# Editing a minibinder against a PD-(D/E)XK nuclease domain-containing protein

The target was a PD-(D/E)XK nuclease domain-containing protein from Gammaproteobacteria bacterium AqS3.

Target sequence: MNGEGNGNGGPGGDTSSGGKFENKVIRKAIRILRKNGYRFNKTGVKNVHTVMLGEKHVATICRERAFPKYLKCKKIDCRKLLGKEYWPDAVVIHEEQRMLYIIEAKSQTQGGSVDEKLQTCDFKKRQFKVLAKHLQMRNAEYIYVLEEAWFRNKTFYDEVFKYIKWVGCDYHFDEIPLAQMGLYDTQPDS

Starting binder sequence: MSEDERLRRLMEALGRFGAIYEAVLDAEGREAAFAALRRMIDDLPEEEARFLREELERLERFR

Predicted complex (target, then binder):
């Protein structure tokens, strides 16, 4: 079943054809955040929303490959800086941490080259770190969200998972790691 | 040459490296992809070549 396309309003309810698994992952993250008091405000750029907790602008989310449009709004010429544009599935810009989180959703319906393509995270992270500096961010993190049903408990992937961690990237199954990213803390700091 | 222009050259080379890896991997497999990357690196100026050799070594470390 493809994603529902629309129906719940806001950033998670829309139209993208970016993959059934990707849509599921993003919509779940948005649902969790809304349930925990976060609001999503339009920015005038499609698929770019500010993430608010009360009056605090906690983060900005670029979904459905919208990050290049966000960069244009910030007057960052990605092609001038990197020689090309990159279109990650989603990017979360954490305003207070000054962290750029690159989110790539991966599902597998056929064996083979998908596992070897996971190794590209190393050099992609390096390029996103350049963009992060130009956005006045401290750093960038590159995170795979892997479909658990395919990737977990297959010894074939053990070495790739070690590689991802060794090069300073990260992976999680089925879910965007909101707590690790500082976006899911239901305990008041009072 | 300015530091910004040097960084842009290195990042452009890295982008081409990644594009070649993914395309040849899909069409011909892992060993063909590494061979194509080695050929690309051999044709680059020294600084880009050195940079990408390090990337290739990291990529190859995964069996």
């Amino acid at each position: 079943m493809n994603g529902e396309g629309n129906g719940n309003g806001g950033p998670g309810g829309d139209t993208s054809s970016g993959g059934k698994f990707e849509n599921k992952v993003i919509r779940k993250a948005i649902r969790i955040l809304r349930k925990n008091g976060y609001r999503f405000n339009k920015t005038g750029v499609k698929n770019v929303h500010t993430v608010m907790l009360g009056e605090k602008h906690v983060a900005t989310i670029c979904r459905e490959r919208a990050f290049p449009k966000y960069l244009k709004c910030k007057k960052i010429d990605c092609r001038k800086l990197l020689g090309k544009e990159y279109w990650p599935d989603a990017v979360v810009i954490h305003e207070e941490q000054r962290m750029l989180y690159i989110i790539e959703a991966k599902s597998q319906t056929q064996g083979g080259s998908v596992d070897e393509k996971l190794q590209t995270c190393d050099f992609k992270k390096r390029q996103f770190k350049v963009l992060a500096k130009h956005l006045q961010m401290r750093n960038a993190e590159y995170i795979y969200v892997l479909e658990e049903a395919w990737f977990r408990n297959k010894t074939f992937y053990d070495e790739v998972f070690k590689y991802i961690k060794w090069v300073g990237c990260d992976y999680h199954f089925d879910e965007i790691p909101l707590a690790q990213m500082g976006l899911y803390d239901t305990q008041p700091d009072s | 040459m300015s530091e910004d222009e040097r960084l842009r050259r290195l990042m452009e080379a890295l982008g081409r490296f990644g594009a070649i890896y993914e395309a040849v991997l899909d069409a011909e497999g892992r060993e063909a992809a590494f061979a194509a990357l080695r050929r690309m690196i051999d044709d680059l100026p020294e600084e880009e070549a050195r940079f990408l050799r390090e990337e290739l070594e990291r990529l190859e470390r995964f069996r």

All structures and binding effects described here were predicted by computer, not measured in a laboratory.

## Contacts along binder helices 1 and 3

Round 1 made the edit R58D in binder helix 3. R58 had formed a salt bridge with target D122, rested against target W166 and sat near the like-charged target R126. For this variant, predicted affinity declined sharply, and the starting design remained the incumbent. No reliable bound arrangement emerged. Aspartate may have crowded too much negative charge around target D122, which already had binder E55 nearby.

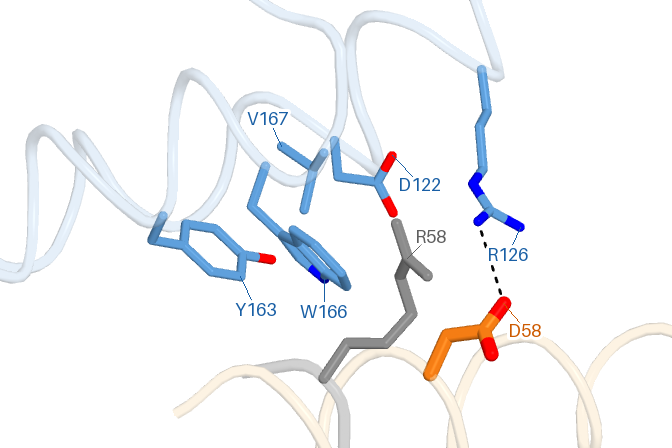
R58D, with the old side chain in gray, the new in orange, and target D122, R126 and W166 among the blue residues. Throughout, dashed lines are the polar contacts of just the one model drawn; some don't hold up in repeat predictions, and the text doesn't count them.

Round 2 paired G15P with F62Y. G15, in helix 1, had grazed target K84, Y86 and Q127, while loop residue F62 lay against target Y163. Were the binder to take on both, the expected result would be a large loss of binding. The variant could not be placed with confidence. Proline may have distorted the helix, but neither edit was tested alone.

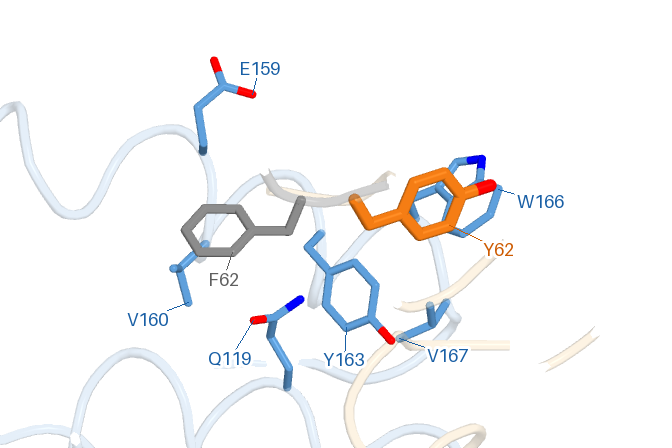
F62Y overlaid on the earlier design's pose, near target E159, Y163 and W166.

Round 3 tried L25Q at a helix 1 leucine that touched target S113, E116 and K117. Against the incumbent, it was predicted to lose heavily on binding. Its docking was uncertain. Polar glutamine was perhaps a poor substitute against the nonpolar portions of those side chains.

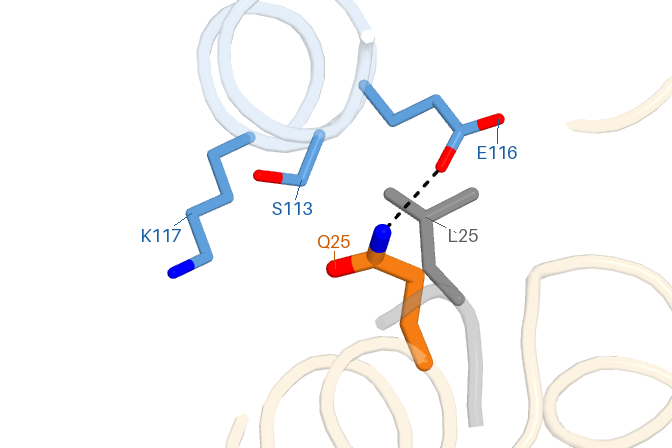
L25Q beside target S113, E116 and K117.

## The binding face of helix 1

Round 4 introduced L7E, where leucine had leaned on target V130. Predicted affinity improved, and this variant became the incumbent. E7 kept the V130 contact and added a salt bridge to target K133, although binder E12 lost a backbone hydrogen bond to target L82. Glutamate probably suited the site because its carbon stem could still pack while its charged tip reached the lysine.

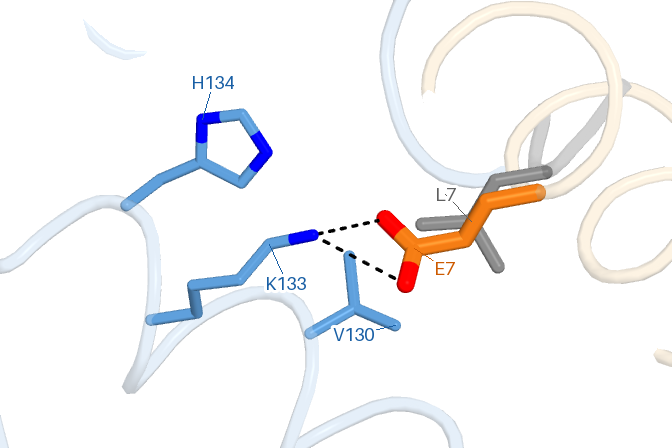
L7E with target V130, K133 and H134.

Round 5 tested G15L at the glycine that skimmed target K84, Y86 and Q127. Adopting it would, by prediction, weaken binding greatly. L15 touched target K84 and binder L59 gained contact with target Y163, but binder R8 lost contact with target L81. Together with the proline variant, this suggested little room for a side chain here.

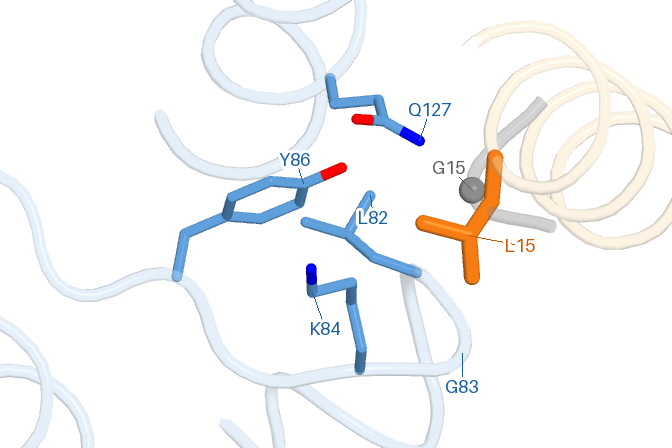
G15L near target K84, Y86 and Q127.

Round 6 made L14W, replacing a leucine nestled among target F123, R126 and Q127. In the prediction, it lost to the incumbent by a wide margin. No dependable complex resulted, possibly because the bulky indole ring held the helix away from the target.

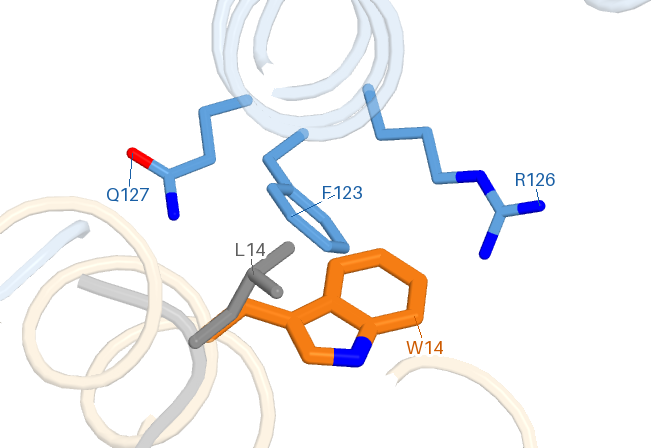
L14W among target F123, R126 and Q127.

Round 7 tried L25T, where the incumbent's leucine touched target E116. Computed affinity fell steeply. T25 still met E116, but binder L59 lost its backbone hydrogen bond to target Q119. These contacts did not readily explain so large a drop. Like glutamine, however, threonine is more polar than leucine and less favorable in a helix, which may have mattered.

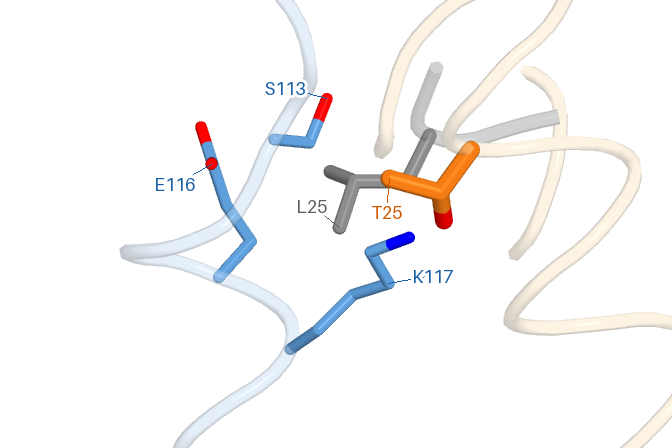
L25T beside target S113, E116 and K117.

Round 8 placed L14M at the leucine facing target F123, R126 and Q127. Were the binder to accept it, a severe loss of binding would be expected. The bound position became uncertain. Since methionine is close to leucine in size, the site may have depended on leucine's branched shape.

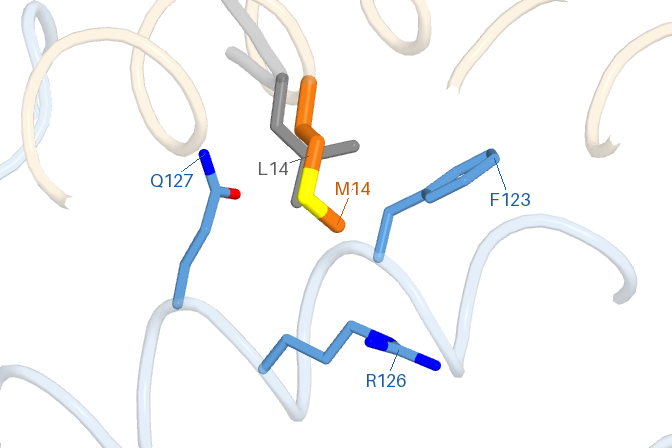
L14M facing target F123, R126 and Q127.

Round 9 changed that same leucine, with the same target neighbors, through L14F. Against the incumbent, it fell far behind on predicted binding, again without a trustworthy arrangement. Aromatic and flexible replacements had all fared badly, suggesting that hydrophobicity was not enough without a close fit.

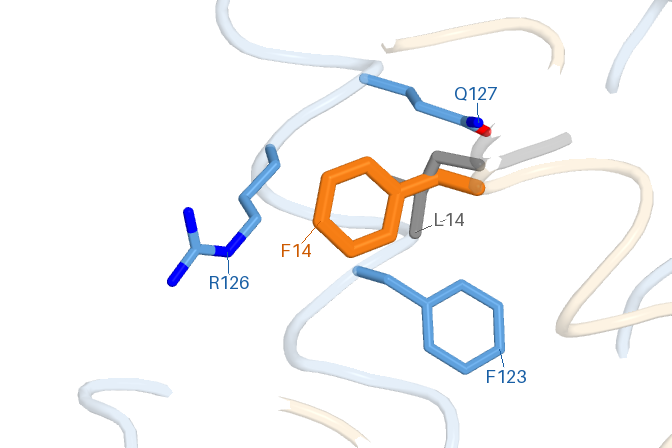
L14F with target F123, R126 and Q127.

## Around target W166, F123 and Q127

Round 10 introduced R61I in helix 3, where arginine had lain against target W166. Predicted affinity held about steady, and the edit was not kept. I61 touched both Y163 and W166 on the target, so nonpolar contact apparently could stand in for arginine without offering a clear gain.

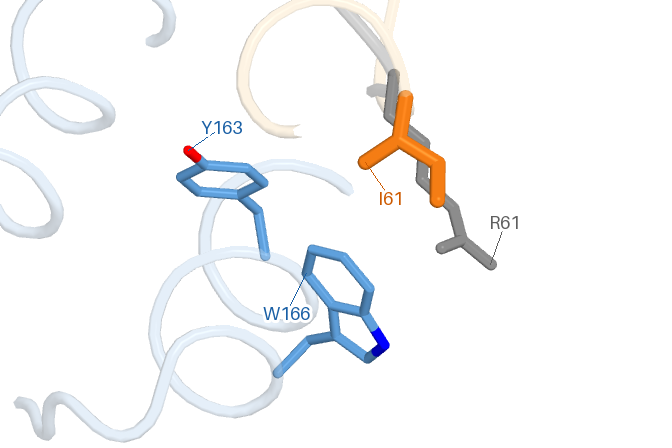
R61I next to target Y163 and W166.

Round 11 combined E22Q and F62Y. E22 had touched target T120 and formed a salt bridge with target K124, while F62 rested on target Y163 and W166. Taking on the pair would be expected to cost much of the binding. No convincing placement was found. Either the lost charge or the added hydroxyl could have contributed; F62Y had appeared in round 2 as well, but never alone.

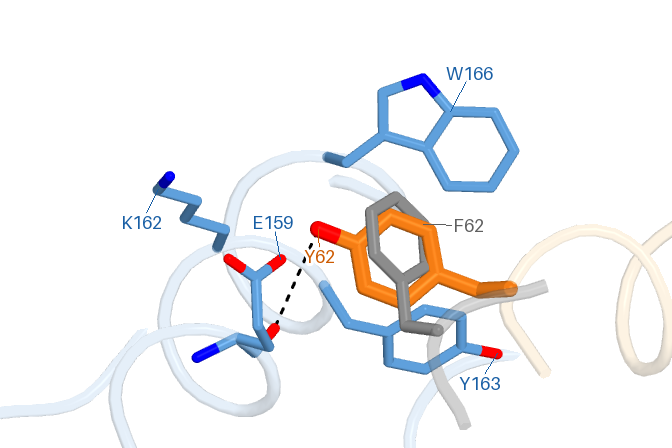
F62Y near target E159, K162, Y163 and W166.

Round 12 joined M11R with R61Y. M11 had packed against target L82, Q127 and V130, with a backbone hydrogen bond to Q127, and R61 had touched target W166. The pair was predicted to lose badly to the incumbent. Its contacts could not be assigned reliably. A charge in methionine's largely nonpolar site was a plausible cause, though the tyrosine could not be excluded.

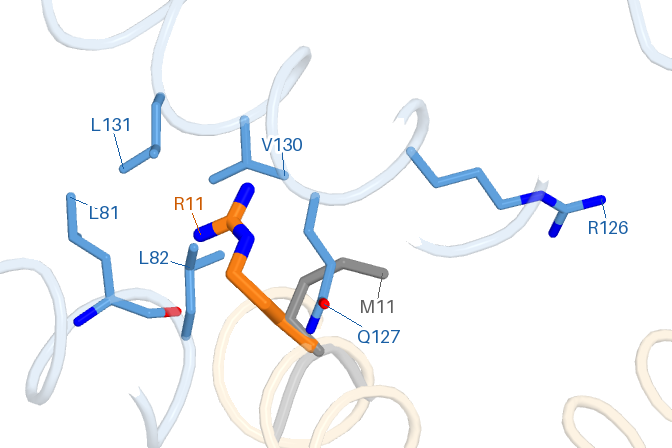
M11R overlaid on the earlier design's pose, with target L82, Q127 and V130.

Round 13 made E55V in helix 3. E55 had touched target F123 and formed a salt bridge with target R126, but lay near the negative target D122. Predicted affinity improved greatly, and E55V joined L7E in the incumbent.

V55 packed against both F123 and R126, while binder E54 took over the salt bridge. Binder Y21 also reached target F123, and binder R58 hydrogen-bonded to the backbone of target V167, although binder L59 lost its bond to target Q119. Valine probably relieved charge repulsion while giving the aromatic ring a nonpolar neighbor.

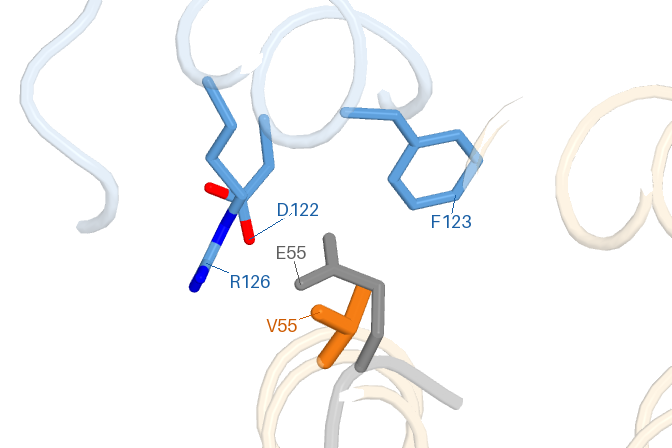
E55V with target D122, F123 and R126.

Round 14 tested M11Q at the methionine lying against target L82, Q127 and V130. Were it adopted, modelled binding would be far weaker. Q11 kept the backbone hydrogen bond to Q127 and still touched L82 and V130, but no longer packed against Q127. Binder E7 lost its salt bridge to target K133, and binder L59 left target F123 while regaining its bond to target Q119. A nonpolar residue at position 11 seemed to help seat the binder.

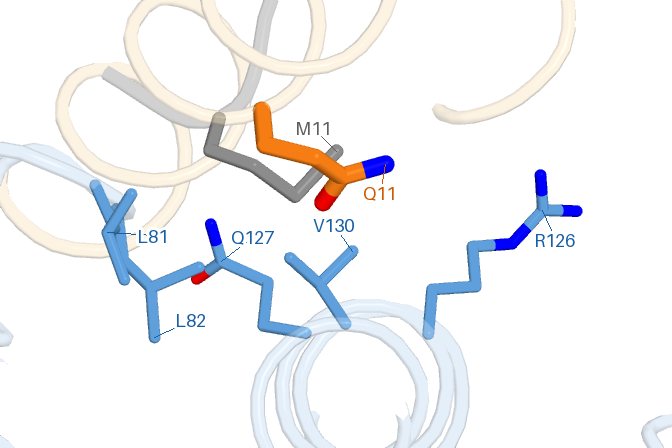
M11Q among target L82, Q127 and V130.

## Polar contacts and their neighbors

Round 15 combined A19D and R58D. A19 had no lasting target contact. R58 had formed a salt bridge with target D122 near target R126, touched target W166 and V167, and hydrogen-bonded to the latter's backbone. Against the incumbent, the pair won on predicted binding, and both edits were carried forward.

D19 formed a salt bridge with target K84. D58 kept the packing and hydrogen-bonded to W166, despite lying near the like-charged D122. Binder E12 gained contact with target G83 and binder F51 with target R126, while binder E54 lost its salt bridge. R58D alone had fared very poorly in round 1. The new bridge to K84, the earlier removal of binder E55's charge, or both may have made the difference.

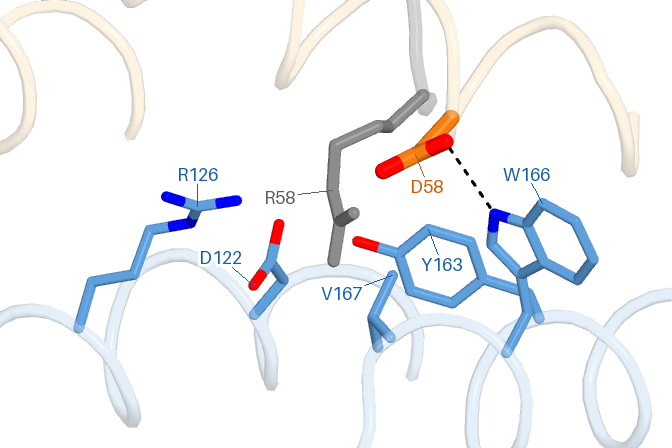
R58D near target D122, R126, W166 and V167.

Round 16 paired M11D with R30Q. M11 had contacted target L82, Q127 and V130, while R30, in helix 2, touched target E116 and hydrogen-bonded to target Q119. For this variant, computed affinity dropped sharply. Q30 preserved arginine's contacts, whereas D11 stopped packing against L82 and Q127. Nearby binder E7, R8 and E12 also lost contacts, although binder E22 regained its salt bridge to target K124. The pattern pointed toward the short, charged aspartate without isolating it.

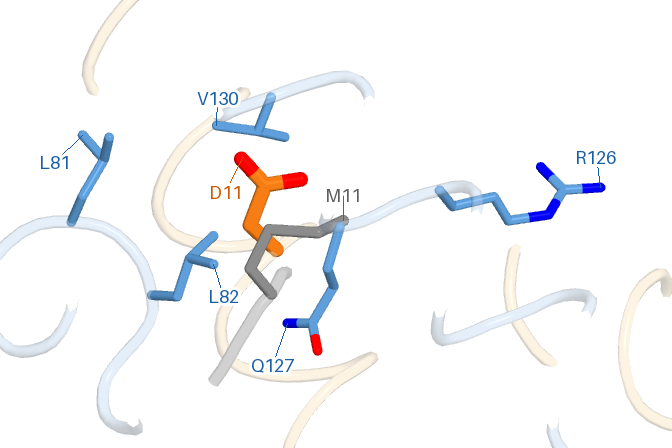
M11D with target L82, Q127 and V130.

Round 17 tried D26Q with R30Q. D26 had formed a salt bridge with target K117, and R30 had engaged target E116 and Q119. Were the binder to take on both, predicted binding would be about unchanged, so the incumbent stayed. Q26 only brushed E116 and Q30 only brushed Q119, while binder Y21 traded its hydrogen bond to the E116 backbone for contact with Q119. These polar links seemed dispensable, which added to the suspicion of M11D in round 16.

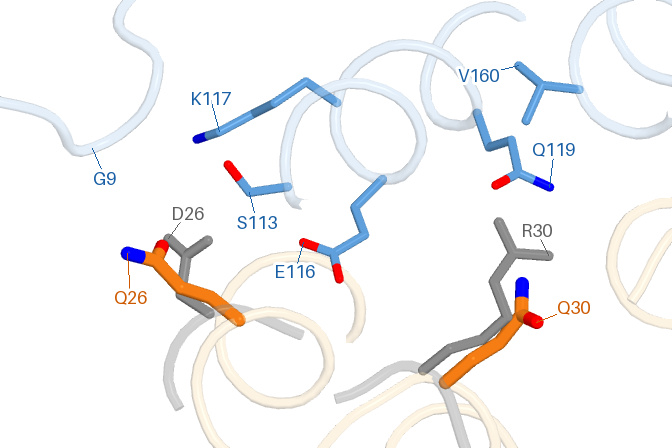
D26Q and R30Q near target E116, K117 and Q119.

## The interface as a whole

The best design came from round 15 and carried L7E, A19D, E55V and R58D. It was predicted to bind far better than the starting design, through a confidently modelled interface.

Final binder sequence: MSEDERERRLMEALGRFGDIYEAVLDAEGREAAFAALRRMIDDLPEEEARFLREVLEDLERFR

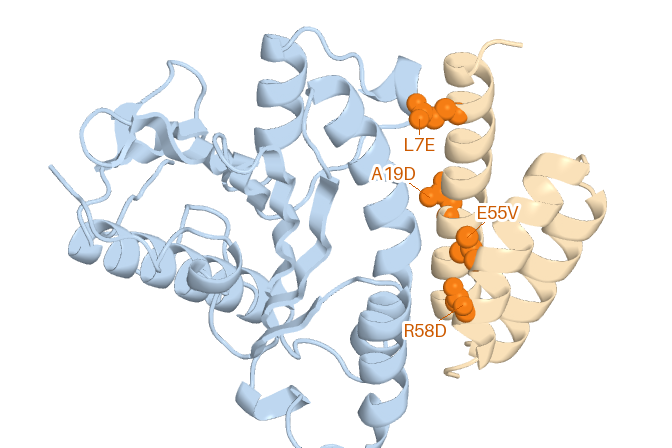
The final complex, with the target in pale blue, the binder in pale orange and side chains changed from the start as orange spheres.

The predictions favored a closely fitted, largely nonpolar center: binder M11 against target L82, Q127 and V130, and binder L14 and V55 against target F123 and R126. Binder F17 and Y21 also met F123, though neither was edited. Around that center, they favored acidic binder residues facing target lysines, E7 with K133 and D19 with K84. D19 was tested only with D58, which itself appeared in an improved design only alongside D19 and V55.

The predictions also favored keeping glycine at binder position 15 and leucine at 25, and less certainly E22 and F62, whereas positions 26, 30 and 61 allowed some change. They argued against polar or charged residues at 11, larger or differently shaped residues at 14, and acidic residues at both 55 and 58 beside target D122.